The target was retinal rod rhodopsin-sensitive cGMP 3',5'-cyclic phosphodiesterase subunit delta-like, from Leptopilina.

Target sequence: MYSQCLQESLHFQVLWMRIRDVETQEILWESQEDMTFSEIEQRVEIPVTCGGIIREIKFSSFKTIPWFCMEQKLVFKGKDLNKWSFESSHSGEKTVTAMEIVRIPVDILSGEISMVTKFTVKDYIISINKLRFFRK

Starting minibinder: EEEESFSIDRDITAKELLELIKKLAGDDKIVVPPGQKRLEDVDPDLVLPFRFKATLLPGFMPKSWVAQQLLANAAFFLDEKDEKQ

Predicted starting complex, target first:
């Protein structure tokens, strides 16, 4: 259940997202548009030499959120390869960077893996975005 | 193709989290992102009020992946201590 009204009332924003190479830590991709509610799947190109990535997401809320859930999953050919969720309180007027490190086998990346990041409050979706990874 | 799951269903201390990360990592190297404060340098009795759940396919990702996610997400509490630069 999507709630842009709830997202707006909390002043929740995804300020930016970045993908880095886990070994060199160089930025491979950075968001160029608002990723808070991005229904369009973003294309992320990863060098063939890259064996793993760091996903960084910076988000904020001016209002205190007593309990939120951040969920992420990697999807391969319609199957969840992993899924994790992190739940906590979020004090308003804070900006937080959350990170995920994913080691990705070289032989399965070109267009076959997507990453879905979702934030929820009381089962309402206040943010969702999708990345799809391609080898270059 | 059997999924494995892991969860933290209670408040734990920074010491407990660090010990859990080491246990889950085993012999695997865990990468600390640049600029992240080290969990080892935090008050070991600091209570971390979060919940965590993970499900993974072990053949695609090893168990140490869970340790990696826990370390990376600990920054949520470590950055809050160092808000002014």
């Amino acid at each position: 259940m999507y709630s842009q009204c709830l997202q707006e009332s909390l002043h929740f924003q995804v300020l930016w997202m970045r993908i880095r190479d886990v070994e060199t830590q160089e930025i491979l991709w950075e968001s160029q548009e608002d990723m808070t509610f991005s229904e369009i799947e973003q294309r992320v190109e990863i060098p063939v030499t890259c064996g793993g990535i760091i996903r960084e997401i910076k988000f904020s809320s001016f209002k205190t959120i007593p309990w939120f859930c951040m969920e992420q999953k990697l999807v391969f050919k319609g199957k969840d390869l992993n899924k994790w969720s992190f739940e906590s309180s979020h004090s308003g007027e804070k900006t937080v960077t959350a990170m995920e490190i994913v080691r990705i086998p070289v032989d399965i990346l070109s267009g076959e893996i997507s990453m879905v990041t979702k934030f929820t409050v009381k089962d309402y979706i206040i943010s969702i975005n999708k990345l799809r990874f391609f080898r270059k | 193709e059997e999924e494995e799951s892991f969860s933290i269903d209670r408040d734990i201390t920074a010491k407990e989290l660090l010990e859990l990360i080491k246990k889950l990592a085993g012999d695997d190297k865990i990468v600390v992102p640049p600029g992240q404060k080290r969990l080892e340098d935090v008050d070991p009795d600091l209570v971390l009020p979060f919940r965590f759940k993970a499900t993974l396919l072990p053949g695609f990702m090893p168990k140490s992946w869970v340790a990696q996610q826990l370390l990376a997400n600990a920054a949520f509490f470590l950055d809050e201590k160092d808000e002014k630069q």

All structures and effects on binding described here were computed, and are plausible estimates rather than measurements.

## Mutant 1: P33F/K53L/Q69E

P33F/K53L/Q69E was a far poorer predicted binder than the starting design, which remained the working design. Originally, binder P33 lay against target M99, K53 paired through its backbone with target S85, and Q69 hydrogen-bonded to the backbone of target I101. The mutant could not be placed reliably, so no single edit could be blamed.

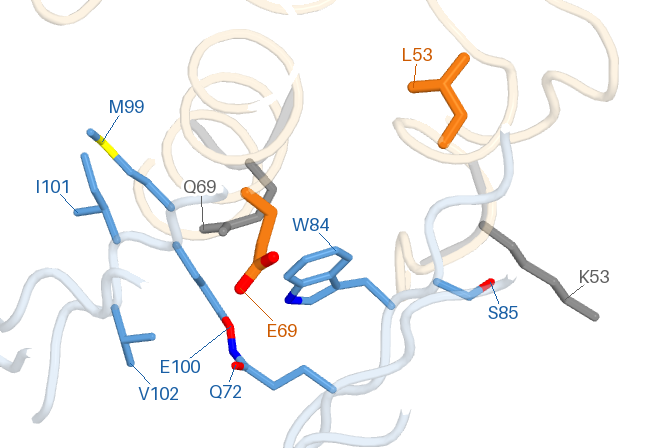
Q69E and K53L superimposed on the earlier complex near target S85, E100 and I101, with old side chains gray, new ones orange and target residues blue. The close-ups each come from a single predicted structure, whose polar contacts are dashed; the text goes by what most predictions agree on, which may be fewer bonds.

## Mutant 2: F60Q

With F60Q, computed binding went down sharply. This loop phenylalanine had rested on target L81, P105 and I108, whereas glutamine found no lasting partner. The patch is nonpolar and probably offered little to an amide.

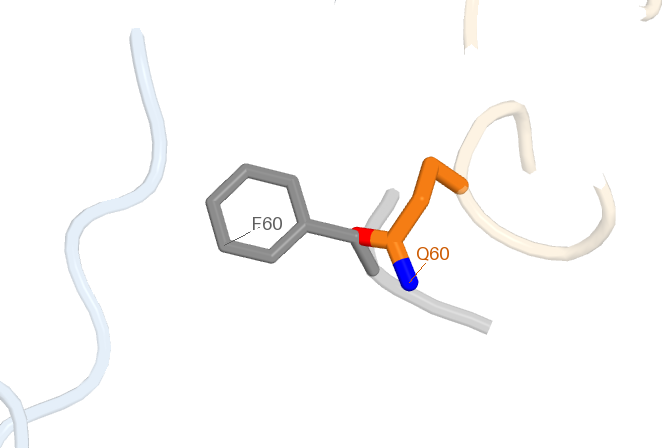
F60Q, with the earlier binder superimposed on the new placement and no target residue close enough to show.

## Mutant 3: F50V/R51K/F52M

F50V/R51K/F52M left computed binding essentially unchanged and was not kept. Binder V50 lost touch with target F86, while M52 moved from target W84 to F86, perhaps compensating. Binder K51 preserved the backbone pairing with target E87 and added a salt bridge to it.

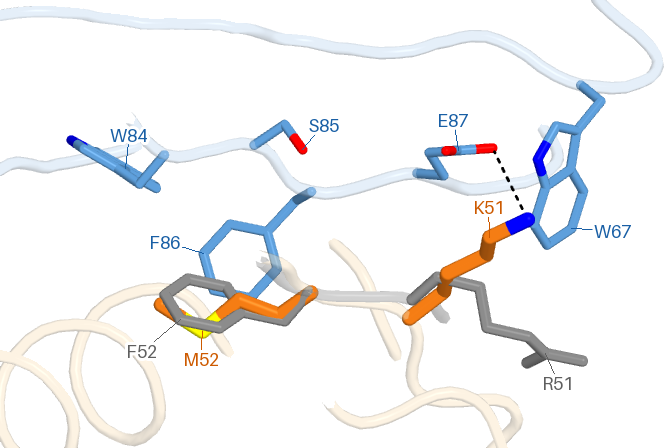
R51K and F52M with target W67, W84, F86 and E87.

## Mutant 4: A54F

The predicted effect of A54F was positive, and it entered the working design. Alanine on the binder's pairing strand had only grazed target K83 and W84, but phenylalanine packed against N82 and W84, plausibly covering surface that a methyl group could not reach. Binder Q69 also gained a hydrogen bond to target W84, while binder F52 lost its packing there.

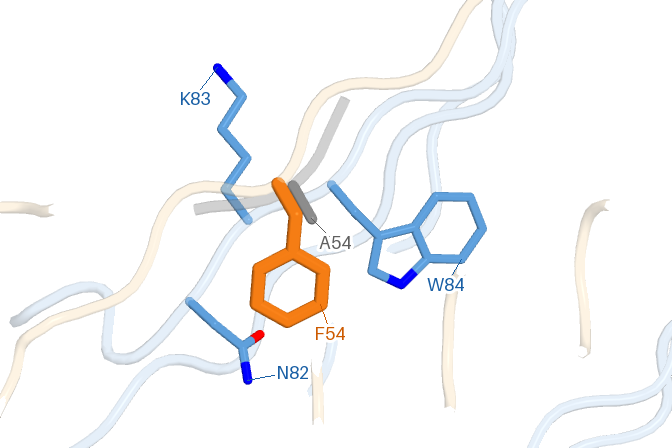
A54F with target N82, K83 and W84.

## Mutant 5: D11P

D11P was far inferior by the score. Neither residue at this loop position made lasting contact with the target, and the small interface changes did not explain the result. Proline may have strained the binder's own fold.

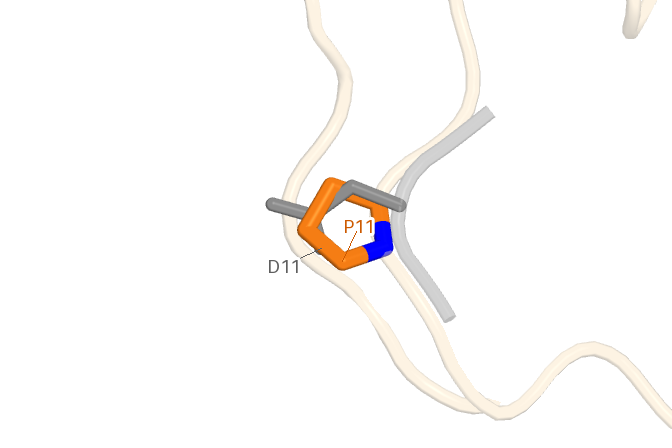
D11P, with no target residue close enough to show.

## Mutant 6: F76I/D79E

F76I/D79E was a better predicted binder, and both edits were carried forward. On the binder's second helix, F76 had reached target F59, F68, F86, V96 and A98, of which isoleucine retained only F86 and A98. Binder E79 brushed target K94, V96 and T97, where aspartate had made no stable contact, and binder E80 gained packing against target H90. The smaller residue at 76 may have let the helix settle differently, but the edits were not separated.

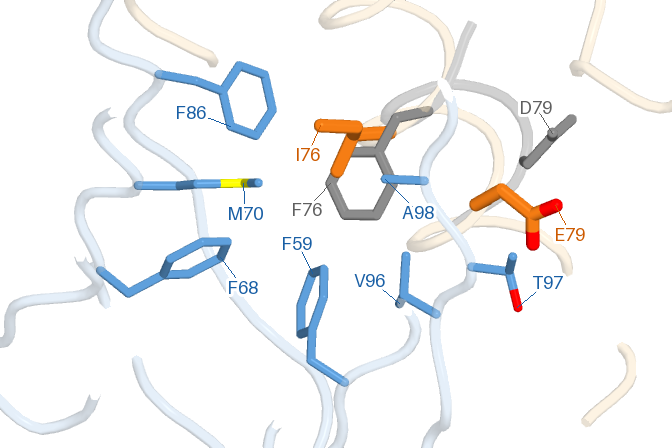
F76I and D79E with target F59, F68, F86, V96, T97 and A98.

## Mutant 7: F54L/I76Y

Computed binding went down with F54L/I76Y. Binder L54 held target W84 but lost N82. Binder Y76 reached target F59 and F68 again and hydrogen-bonded to H90 and the S89 backbone. A richer set of contacts at this position thus did not ensure a better prediction, although the cost may have come from L54.

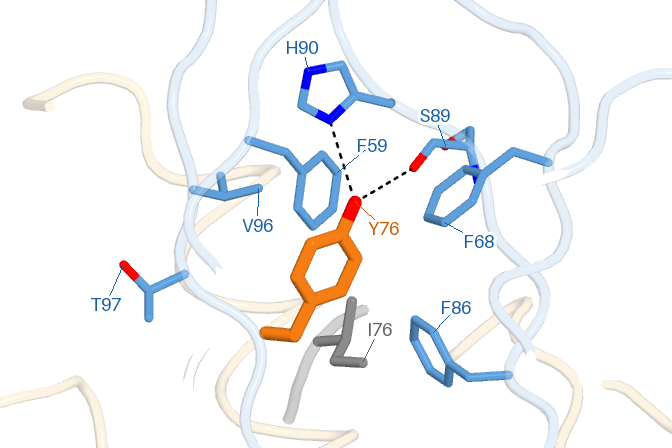
I76Y with target F59, F68, F86, S89 and H90.

## Mutant 8: G59A

G59A had a strongly negative predicted effect. Neither residue engaged the target, but binder Q69 exchanged its hydrogen bonds to target W84 and E100 for one to the I101 backbone. Glycine permits backbone angles unfavorable for alanine, and the loop may have needed them.

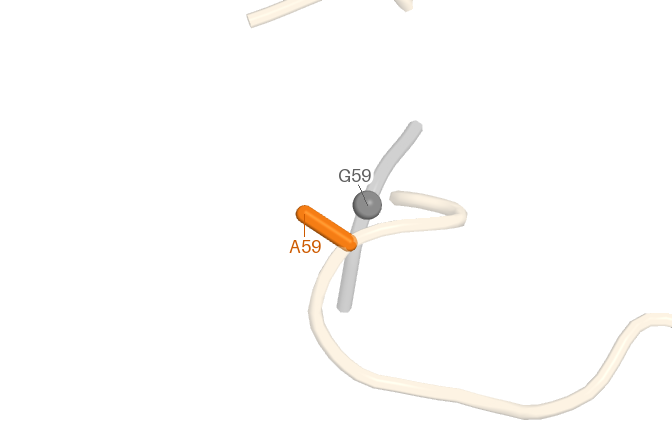
G59A, with no target residue near enough to be drawn.

## Mutant 9: F50W/I76L

F50W/I76L proved a much poorer predicted binder. Tryptophan kept the contact with target F86, but leucine lay against target T97 and M99 instead of F86 and A98. Side-chain shape at binder position 76 may therefore matter beyond hydrophobicity, though the bulkier W50 could also have been responsible.

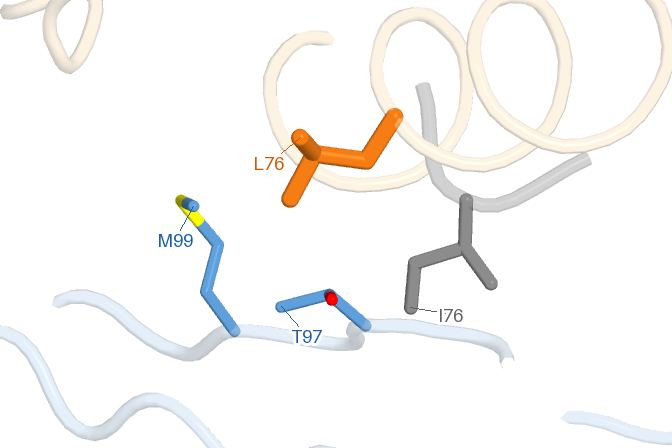
I76L near target T97 and M99, with the earlier binder superimposed on the new placement.

## Mutant 10: A72V/N73D

By the score, A72V/N73D was far inferior, and no reliable complex emerged. Binder A72 had sat against target E100, and N73 against target W84 and F86. Valine might have crowded the helix face, and aspartate would have put a charge against aromatic rings.

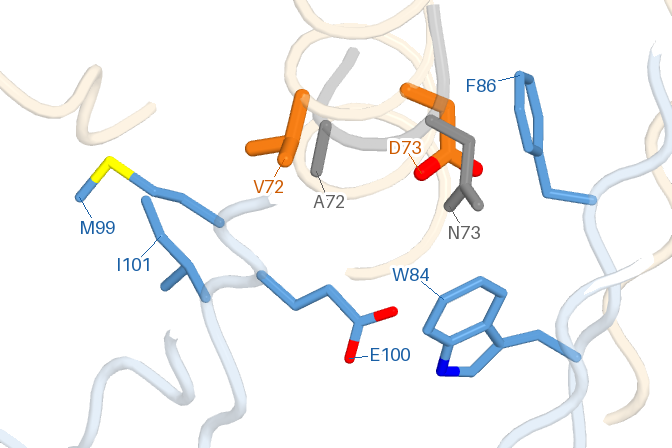
A72V and N73D with target W84, F86 and E100.

## Mutant 11: F50M/F60W/M61Q

F50M/F60W/M61Q drove computed binding steeply down. Binder W60 extended from target L81 onto L74, F76, I108 and I113, and Q61 traded target N82 for a hydrogen bond to the R103 backbone. However, binder M50 gave up target F86 and binder F54 lost target N82, suggesting that the enlarged loop contact came at a cost elsewhere.

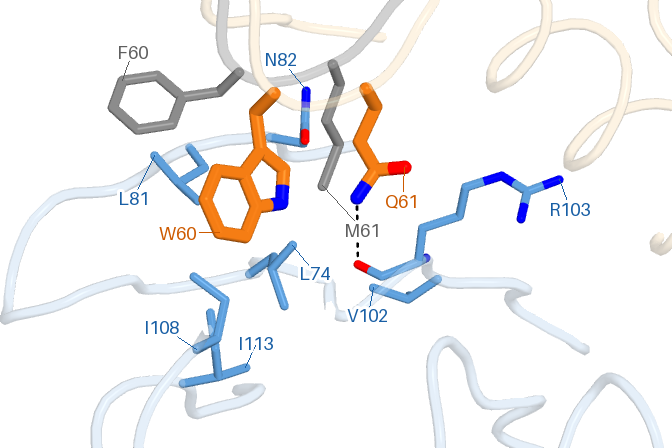
F60W and M61Q with target L74, L81, N82, R103, I108 and I113.

## Mutant 12: F52Y/E80D

The predicted effect of F52Y/E80D was strongly negative. Tyrosine packed against target W84, which phenylalanine had only skimmed. Binder D80 kept the hydrogen bonds to target H90 and S91 but lost packing against H90 and V96, possibly because aspartate is one methylene shorter.

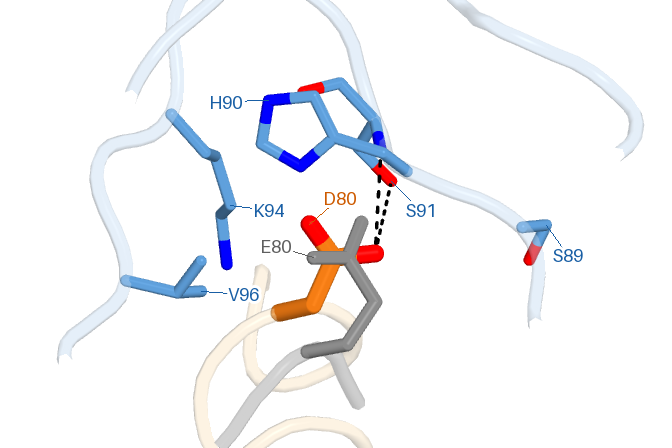
E80D with target H90, S91, K94 and V96.

## Mutant 13: F50M/L57D/F60W

F50M/L57D/F60W was a far poorer predicted binder. Binder W60 again spread across the nonpolar patch around target L81, and M50 again left target F86. Binder D57 maintained backbone pairing with target L81 but lost leucine's packing against target K79. A carboxylate may have been costly beside this hydrophobic surface.

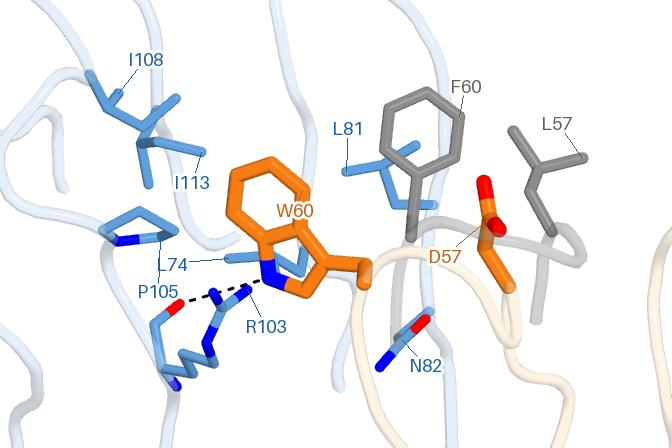
F60W and L57D with target L74, L81, N82, R103, P105 and I108.

## Mutant 14: F52Y/M61L

Computed binding fell markedly with F52Y/M61L. Binder Y52 gained packing against target F86, and L61 touched target N82 as methionine had. These contacts did not explain the decline, although elsewhere binder P33 lost target I54 and I101.

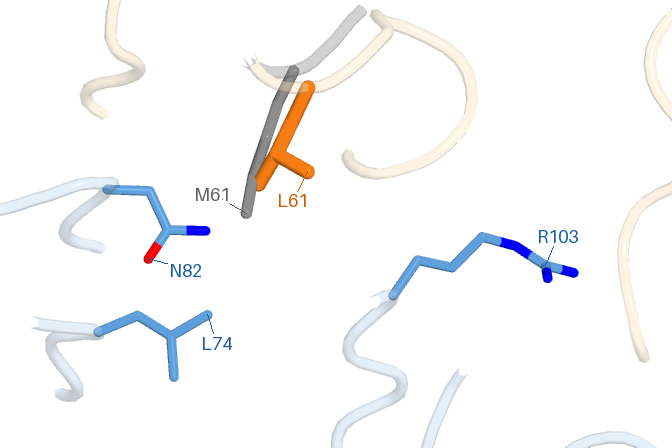
M61L with target L74, N82 and R103.

## Mutant 15: F52M/L57I

F52M/L57I was inferior by the score. Methionine gained packing against target W84 and F86, but isoleucine touched target L81 without leucine's backbone pairing, and the binder shifted. Branching near the backbone may have disturbed this end of the strand.

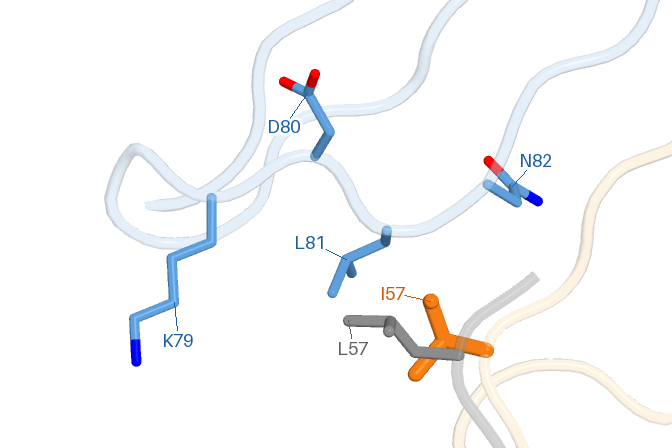
L57I with target K79, D80, L81 and N82.

## Mutant 16: W65T/F77Y/E80Q

Computed binding went up with W65T/F77Y/E80Q, which became the working design. Threonine relinquished tryptophan's contact with target R103, and Y77, like phenylalanine, only grazed target F86 and S88. Binder Q80 still contacted target H90, S91 and V96, and added a hydrogen bond to the S89 backbone. Unlike glutamate, glutamine can donate to a backbone carbonyl, which may have helped, but the edit was never tested alone.

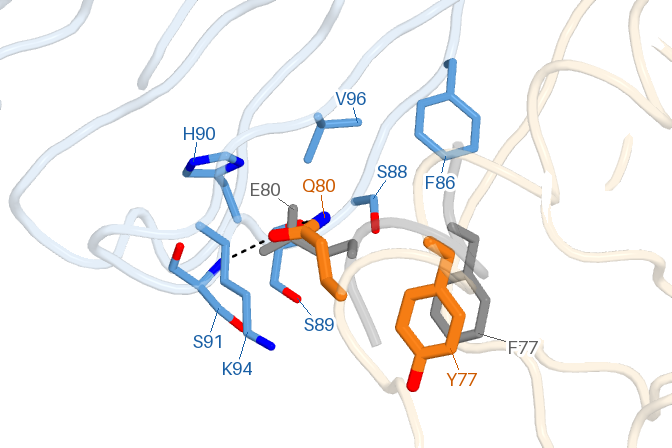
E80Q and F77Y with target F86, S88, S89, H90, S91 and V96.

## Mutant 17: Q36N/F50Y/L56A

Q36N/F50Y/L56A had a large negative predicted effect. The shorter N36 lost the hydrogen bond to the target T97 backbone, Y50 abandoned target F86 and S88, and A56 settled against target N82. Tyrosine's hydroxyl may have fitted poorly, although losing F86 here had been tolerated in mutant 3.

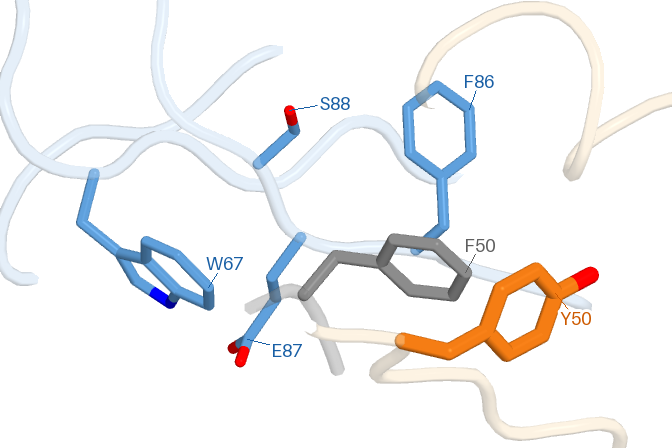
F50Y with target W67, F86, E87 and S88.

## Mutant 18: Q36N/L57F

Q36N/L57F was about equal by the score and was not adopted. Binder N36 lost target T97 and M99, while F57 preserved the pairing with target L81 and added packing against target D80. Either the contacts of binder Q36 mattered little or the two edits offset each other.

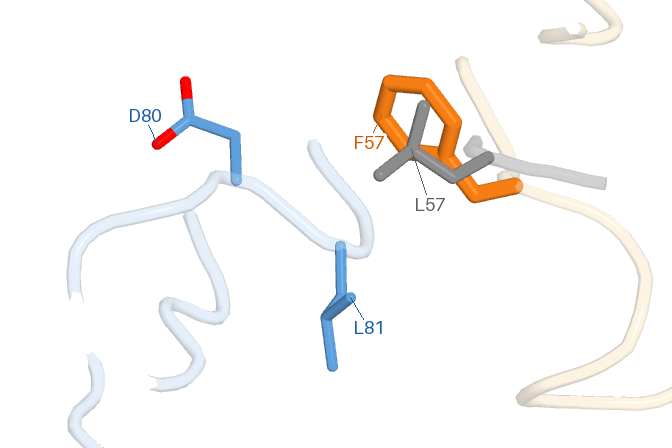
L57F with target D80 and L81.

## Mutant 19: F54A/N73D/Q80E

F54A/N73D/Q80E was a much poorer predicted binder. The binder moved on the target: A54 lost target N82, D73 left target W84 and F86, and E80 replaced the hydrogen bonds around target H90 with a salt bridge to K94. Together with mutant 10, this suggested that the aromatic surface disfavored aspartate, although two previously retained edits were also reversed.

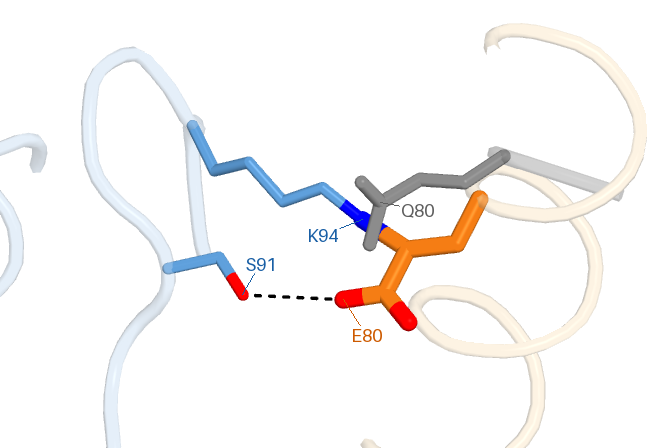
Q80E near target S91 and K94, with the earlier binder superimposed on the new placement.

## The resulting design and the target's preferences

The best design was mutant 16, carrying A54F/W65T/F76I/F77Y/D79E/E80Q. It was a far better predicted binder than the start, with a confidently modelled interface.

Final sequence: EEEESFSIDRDITAKELLELIKKLAGDDKIVVPPGQKRLEDVDPDLVLPFRFKFTLLPGFMPKSTVAQQLLANAAIYLEQKDEKQ

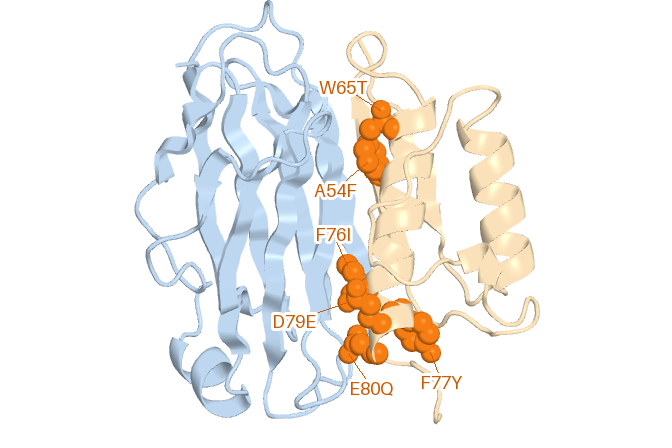
The final complex, with the target pale blue, the binder pale orange and side chains that differ from the start as orange spheres.

The predictions favored a binder strand whose positions 51, 53, 55 and 57 paired through the backbone with target E87, S85, K83 and L81. Single edits supported phenylalanine at binder position 54, against target N82 and W84, and at 60, on the nonpolar patch around target L81. Combined edits pointed less firmly to phenylalanine at 50 beside target F86, neutral amides at 69 and 73 over target W84, isoleucine at 76 against target F86, V96 and A98, and glutamine at 80 to hydrogen-bond with the target's S89 to S91 loop.

On the binder, the predictions disfavored glutamine at 60, proline at 11 and alanine in place of glycine at 59, even though the last two made no lasting target contact. Aspartate at 73, tyrosine at 52 and tryptophan at 60 each recurred in much poorer predicted binders, always alongside other edits. Overall, they favored side chains that fitted the aromatic surface and preserved strand pairing over those that merely touched more of the target.